Changing a minibinder against a DinB superfamily protein

The surface this binder covers is a largely helical face of a DinB superfamily protein from Planctomycetota. Nonpolar side chains line it, mixed with glutamines and charged residues, and the target's C-terminal loop lies at one edge. The binder, 77 residues long, meets it mainly with the first and third of its three helices.

Target sequence: MQTRLAPALERIRFSRQMTATFLEGLTADEWFWQPQPEMNHIGWHVGHLAFAQYFLCLKRVRDRIEADESLISTSFLKRYKRESTPSGDPAKNETPAELRRVFDGVFELSLAELTDRTDQELEVPTLPAHPVFDTKLGAIEWCSQHELMHCGQIVLLRRLMGKSPTW

Starting binder sequence: MDFDRSDLEYAEALMELLEALEQVKGPSPDFERLVREAKEVLREIERNFPDPSNRERVRRGWRRLDRLMRRILARLR

Folding the sequences together gives this model.
């Protein structure tokens, strides 16, 4: 039987493969490079993707639990939320290694927790209200769409800094 | 597989990524062709989606798009 969840998870995997490709070969300075002050850098996009996936695939589905803190801390969430203004100063950012740890860990946990869920249990309202989706399943479906958009921004940042292709 | 509004929104997000990919030099001579072809398939999906009589055409479009995106990713890795 065709379900909505299975293709949503496949799209989450595919969009992550695209993003991860464009994170290859970046130096520490390149993670925080800005075309102009206060513009989003690659580090911000990675942190924001981790923030967004955590909310869309975990918190909106089964609320935040104490164990989540060690994976994605409250301070991390505040730093990379929507509408945050990134600094190019490494001291005001998580390190690239920590950004990658959280980015990878939220992805792995999300897939692990969602694999055995059903469309029926996820076709229920999620709070708070969101302009793009109404249900937990809708939130999960949005995750890959959101990632593709940020992946495109990472591609353009690489071009703007003159970074050679990873291939 | 039945397609809905979420699938169309995913198609729009893919289009934005493909437009970004057009702005970088590709890894091989056929990369740019694959990106252009994927964009054309996306446009066809969007044109045909509203008409239920096009359901099979839309399904074939998605299968073709999926193959094209896998080939694009393979060129990048």
């Amino acid at each position: 039987m065709q379900t909505r969840l299975a293709p949503a998870l496949e799209r989450i995997r595919f969009s992550r493969q695209m993003t991860a490709t464009f994170l290859e070969g970046l130096t520490a300075d390149e993670w925080f490079w800005q075309p102009q002050p206060e513009m989003n850098h690659i580090g911000w996009h990675v942190g924001h993707l981790a923030f967004a996936q955590y909310f869309l695939c975990l918190k909106r589905v089964r609320d935040r639990i104490e164990a989540d803190e060690s994976l994605i801390s409250t301070s991390f969430l505040k730093r990379y939320k929507r509408e945050s203004t990134p600094s190019g100063d490494p001291a005001k950012n998580e390190t690239p290694a920590e950004l990658r740890r959280v980015f990878d860990g939220v992805f792995e946990l999300s897939l692990a927790e969602l694999t055995d869920r059903t469309d029926q249990e996820l076709e229920v309202p999620t709070l708070p209200a969101h302009p793009v989706f109404d249900t937990k399943l809708g939130a999960i479906e949005w995750c890959s769409q959101h990632e593709l958009m940020h992946c495109g921004q990472i591609v353009l940042l690489r071009r703007l800094m003159g970074k050679s292709p990873t291939w | 597989m039945d397609f809905d509004r979420s699938d169309l929104e995913y198609a729009e997000a893919l289009m934005e990524l493909l437009e970004a990919l057009e702005q970088v030099k590709g890894p091989s001579p056929d990369f740019e062709r694959l990106v252009r072809e994927a964009k054309e398939v996306l446009r066809e999906i969007e044109r045909n989606f509203p008409d239920p009589s096009n359901r099979e055409r839309v399904r074939r479009g998605w299968r073709r798009l999926d193959r094209l995106m896998r080939r694009i990713l393979a060129r990048l890795r």

Every structure and outcome here is computed, and none has been checked by experiment. Each round changes the binder and compares the result with the running best, initially the starting design.

Round one puts tyrosine in place of Met69, a third-helix residue resting against the target's Phe14. The variant scores far below the running best. The binder shifts, Tyr69 meets the target's Gln145 instead, and binder Ser6 loses a hydrogen bond to that glutamine. The rigid ring probably cannot fit where flexible methionine does.

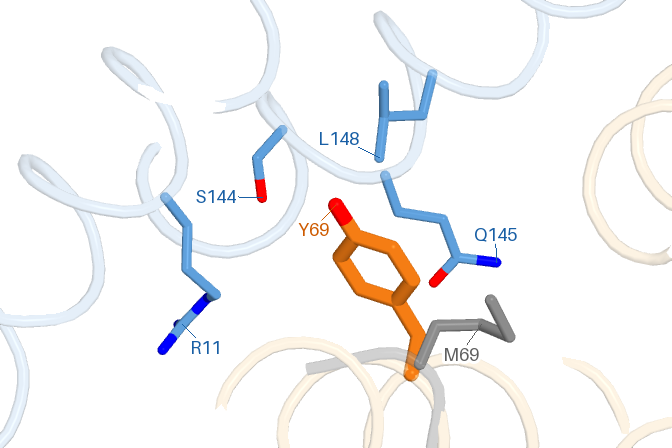
Tyrosine in place of Met69 near target Arg11, Ser144, Gln145 and Leu148, with the old binder laid onto the new pose (old side chain gray, new orange, target residues blue). Here and below, any dashes link polar atoms that lie close in one sampled model; the description keeps to bonds found in a majority of the models.

Round two tries asparagine in place of Leu17, which packs from the first helix against the target's Met18 and Cys151, and tyrosine in place of Arg77, which grazes the target's Gln17 and Thr21. Together they are predicted to destabilize the complex severely. No reliable binding position emerges. A polar amide in a greasy patch is the likelier cause, though the changes are not separated.

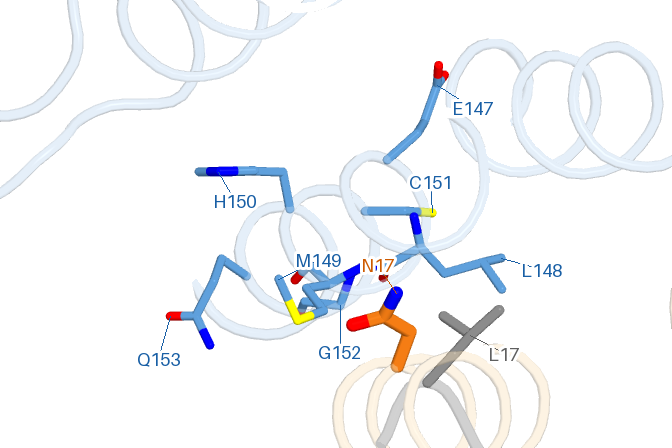
Asparagine in place of Leu17, laid onto the earlier pose, near target Leu148, Cys151 and Gly152.

Round three brings asparagine in place of Asp7, the first-helix salt-bridge partner of the target's Arg11, and valine in place of Leu73, which lies on the third helix against the target's Phe14, Gln17 and Met18. This design is far inferior by the score. Asn7 offers Arg11 only a hydrogen bond, and the shorter Val73 misses Met18. Either loss could be responsible.

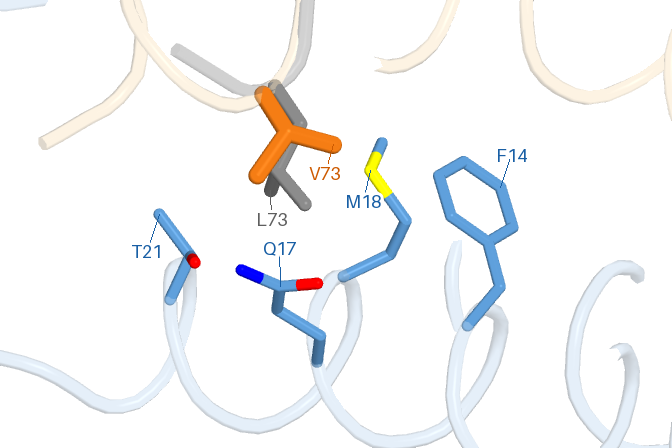
Valine in place of Leu73, with target Phe14, Gln17, Met18 and Thr21.

Round four combines histidine in place of Met1, which touches the target's Gln2, with glutamate in place of Asp7, the partner of Arg11. The pair is predicted to weaken binding. His1 finds no lasting contact, while Glu7 keeps the salt bridge. Binder Tyr10 leaves the target's Ser144, so the longer acid may nudge the helix.

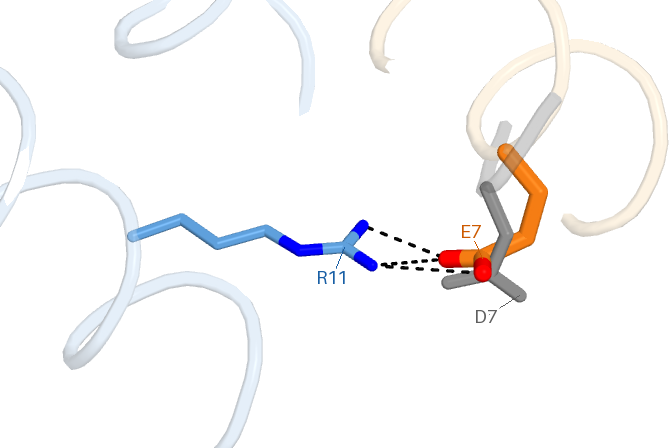
Glutamate in place of Asp7, with target Arg11.

Round five tests valine in place of Ala13, where the first helix sits against the target's Gln145 and Leu148. Predicted binding diminishes sharply. The binder can no longer be placed with confidence, suggesting too little room for a branched side chain.

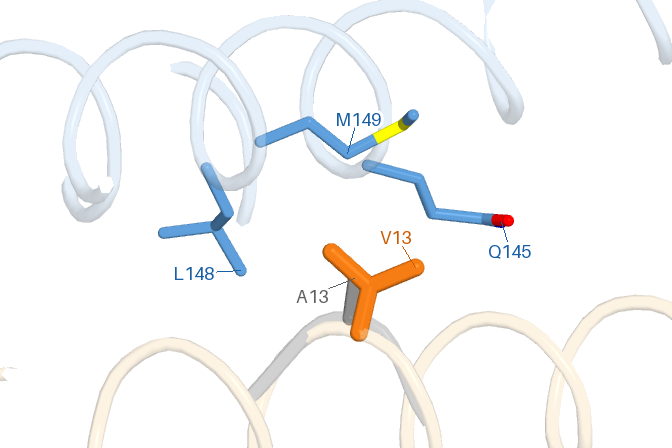
Valine in place of Ala13, with target Gln145, Leu148 and Met149.

Round six uses valine in place of Leu42, a second-helix residue with no consistent target contact. It scores above the starting design and becomes the running best. Val42 also stays clear of the target, and binder Ser6 actually loses its hydrogen bonds to Gln145. The contacts do not explain the gain, which may arise within the binder's own fold.

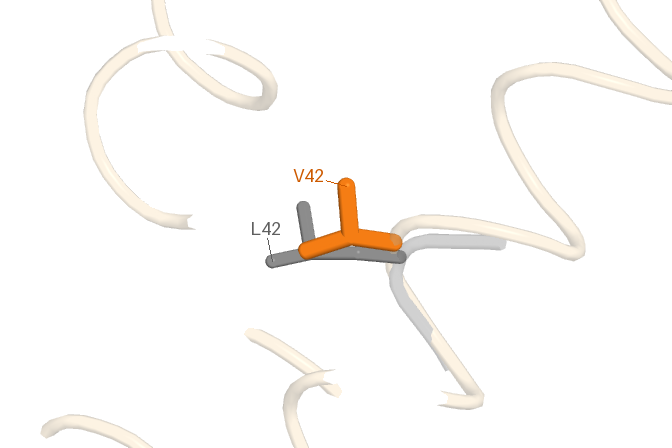
Valine in place of Leu42, with no target residue near enough to draw.

With Val42 carried forward, round seven sets methionine in place of Asp7, still paired with the target's Arg11. The change is predicted to weaken binding greatly. Met7 holds no steady contact, and a second salt bridge, from binder Asp4 to target Arg4, also goes. An uncharged chain presumably cannot satisfy the arginine as a carboxylate does.

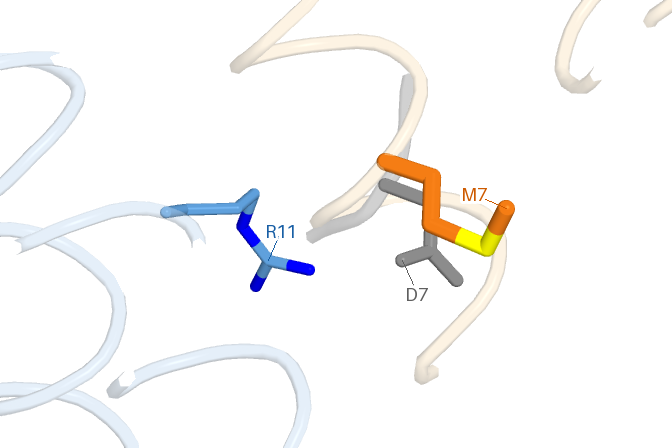
Methionine in place of Asp7, with target Arg11.

Round eight takes histidine in place of Met1 alone, where methionine now touches the target's Gln2 and Pro7. The score is about level, and the running best stays. His1 hydrogen-bonds to the backbone of the target's Thr3, perhaps an even trade. This points to glutamate as the problem in round four, although the background differs slightly.

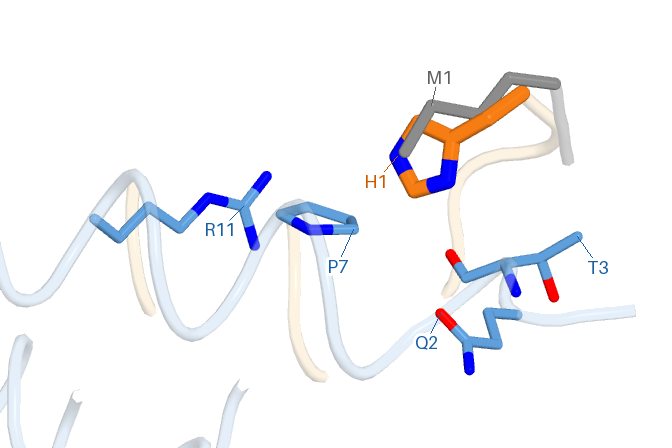
Histidine in place of Met1, with target Gln2, Thr3, Pro7 and Arg11.

Round nine has leucine in place of Ser28, a loop residue that brushes the target's Trp167, and tyrosine in place of Leu73, over the target's Phe14, Gln17 and Met18. Predicted binding hardly moves, and neither is kept. Leu28 packs against Trp167 and forms a backbone hydrogen bond with it, while Tyr73 retains leucine's partners. Position 73 seems to have room for a ring, though opposing effects could cancel.

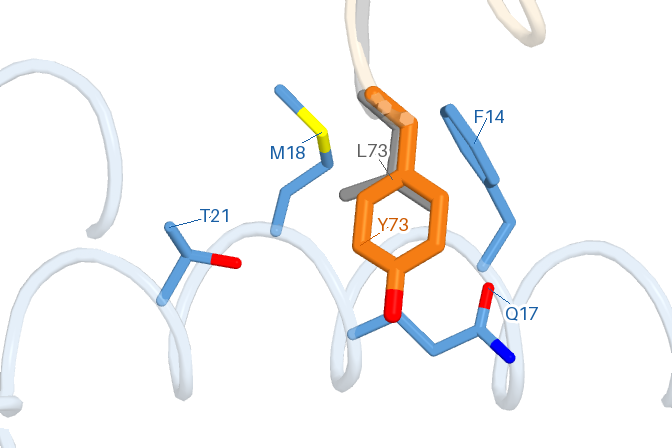
Tyrosine in place of Leu73, with target Phe14, Gln17, Met18 and Thr21.

In round ten, isoleucine goes in place of Leu21, which reaches from the first helix to the target's Phe22, Val155 and Trp167. It scores on a par with the running best and is set aside. Ile21 keeps only Phe22, so a similar nonpolar side chain may suffice even with less reach.

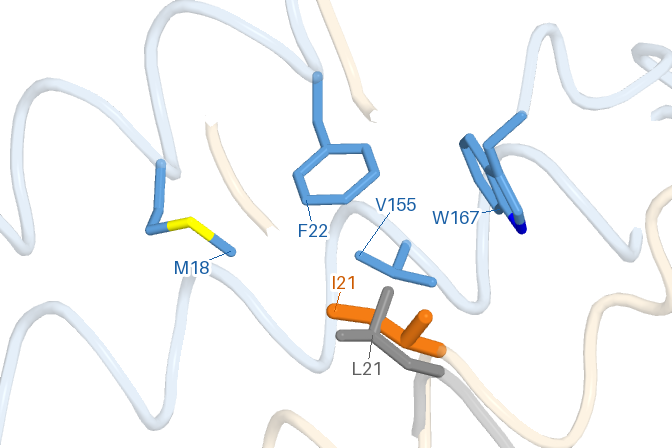
Isoleucine in place of Leu21, with target Met18, Phe22, Val155 and Trp167.

Round eleven pairs leucine in place of Met1, beside the target's Gln2 and Pro7, with tryptophan in place of Tyr10, a first-helix ring against the target's Arg11, Ser144, Gln145 and Leu148. The result is inferior by the score. Leu1 makes no stable contact, and Trp10 trades Gln145 for the target's Phe14. The larger ring may fit less well, but either change could contribute.

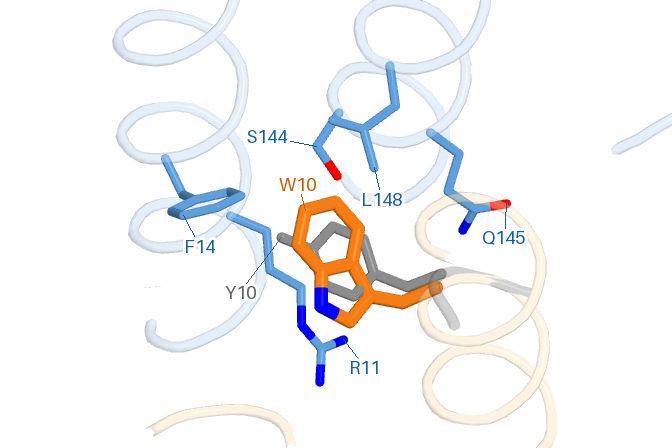
Tryptophan in place of Tyr10, with target Arg11, Phe14, Ser144, Gln145 and Leu148.

Round twelve introduces glycine in place of Glu9, which skims the target's Gln145 from the first helix, and threonine in place of Pro27, a loop residue on the target's Trp167. They are predicted to stabilize the complex, and both join the running best. Thr27 touches the target's Pro165 as well as Trp167, and binder Ser6 regains its backbone hydrogen bond to Gln145. A freer loop may help, as may one less acid near the target's Glu141, but neither change is tested alone.

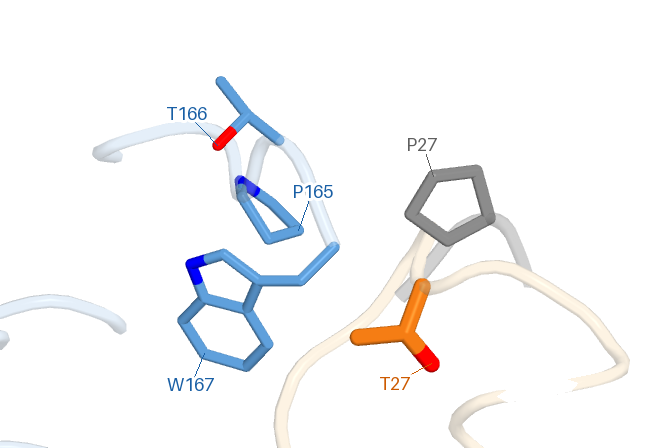
Threonine in place of Pro27, with target Pro165, Thr166 and Trp167.

Round thirteen places isoleucine in place of Asp66, on the third helix and without a steady target partner. Predicted stability is essentially unchanged, so it is dropped. Ile66 finds no partner either, and binder Trp62 meets the target's Arg11 with no evident net benefit.

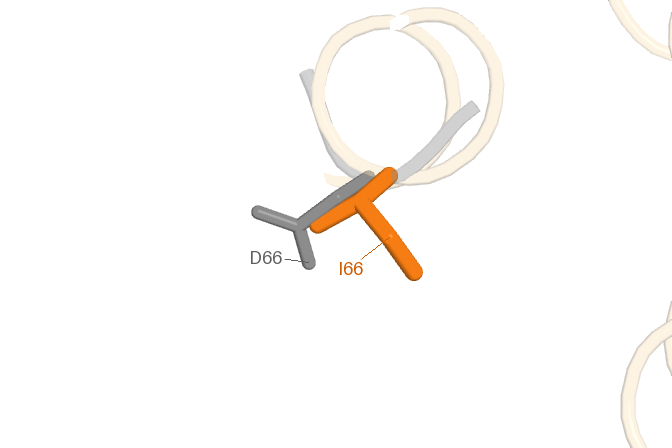
Isoleucine in place of Asp66, with no target residue near enough to draw.

Round fourteen tries alanine in place of Gly61, another third-helix position off the interface. The designs score about alike, and glycine stays. Alanine generally favors helices, but it adds no target contact here.

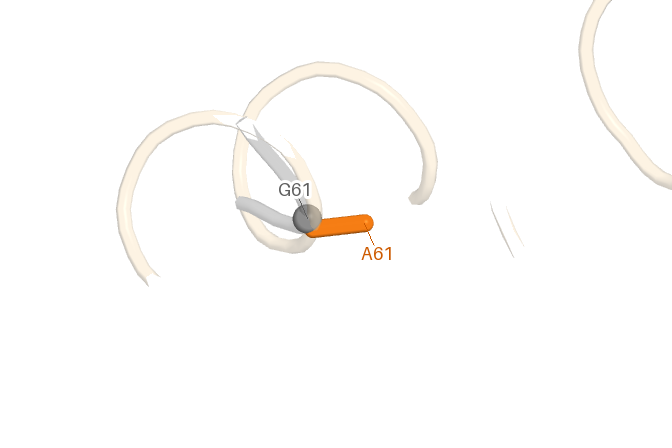
Alanine in place of Gly61, with no target residue near enough to draw.

Round fifteen combines threonine in place of Tyr10, against the target's Arg11, Ser144, Gln145 and Leu148, with glutamine in place of Lys25, a loop residue near the target's like-charged Arg159. The variant falls far below the running best in score. It has no dependable docked position. Removing a repulsion should do little harm, so the lost ring is the stronger suspect.

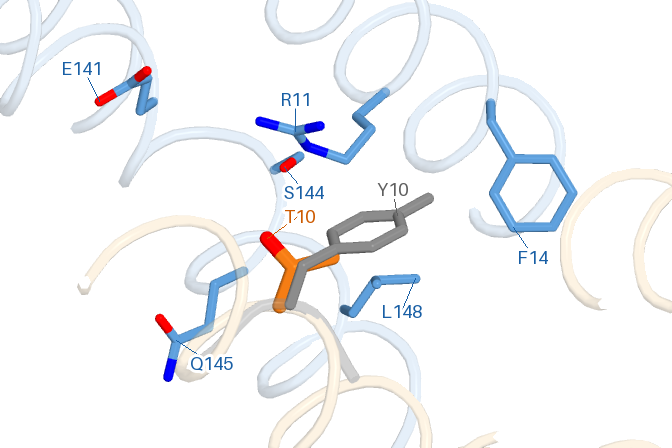
Threonine in place of Tyr10, with target Arg11, Phe14, Ser144, Gln145 and Leu148.

Round sixteen makes a single change, leucine in place of Tyr10, at that same patch. It is predicted to diminish binding greatly. Leu10 keeps the target's Arg11 and Gln145 but loses Ser144 and Leu148. Nonpolar character alone appears insufficient without the ring's breadth.

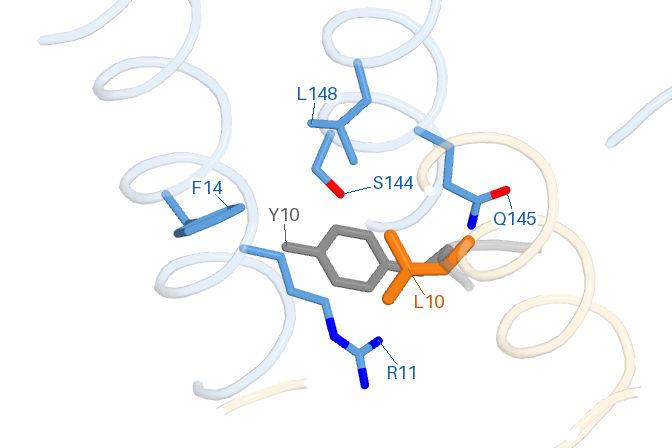
Leucine in place of Tyr10, with target Arg11, Phe14, Ser144, Gln145 and Leu148.

The best design overall comes from round twelve. It carries Gly9, Thr27 and Val42, is superior to the start by the score, and has a confidently predicted interface.

Final binder sequence: MDFDRSDLGYAEALMELLEALEQVKGTSPDFERLVREAKEVVREIERNFPDPSNRERVRRGWRRLDRLMRRILARLR

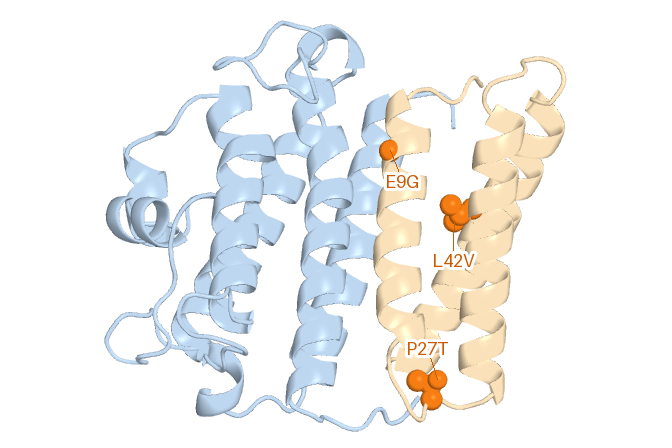
The whole final complex, target pale blue and binder pale orange, with side chains that differ from the start as orange spheres.

For this target, the predictions favor a first helix with aspartate at binder position 7 to pair with Arg11, tyrosine at 10 to span the patch from Arg11 to Leu148, and a small alanine at 13. Leucine at 17 and leucine or isoleucine at 21 cover the nonpolar surface beyond. On the third helix, they favor methionine over tyrosine at 69 against the target's Phe14, and a side chain at 73 long enough to reach Met18. The predicted gains come from valine at 42 and from glycine at 9 together with threonine at 27, outside this core. The changes to avoid are losing the charge at 7, shrinking the ring at 10, adding bulk at 13 or 69 and, less certainly, making 17 polar.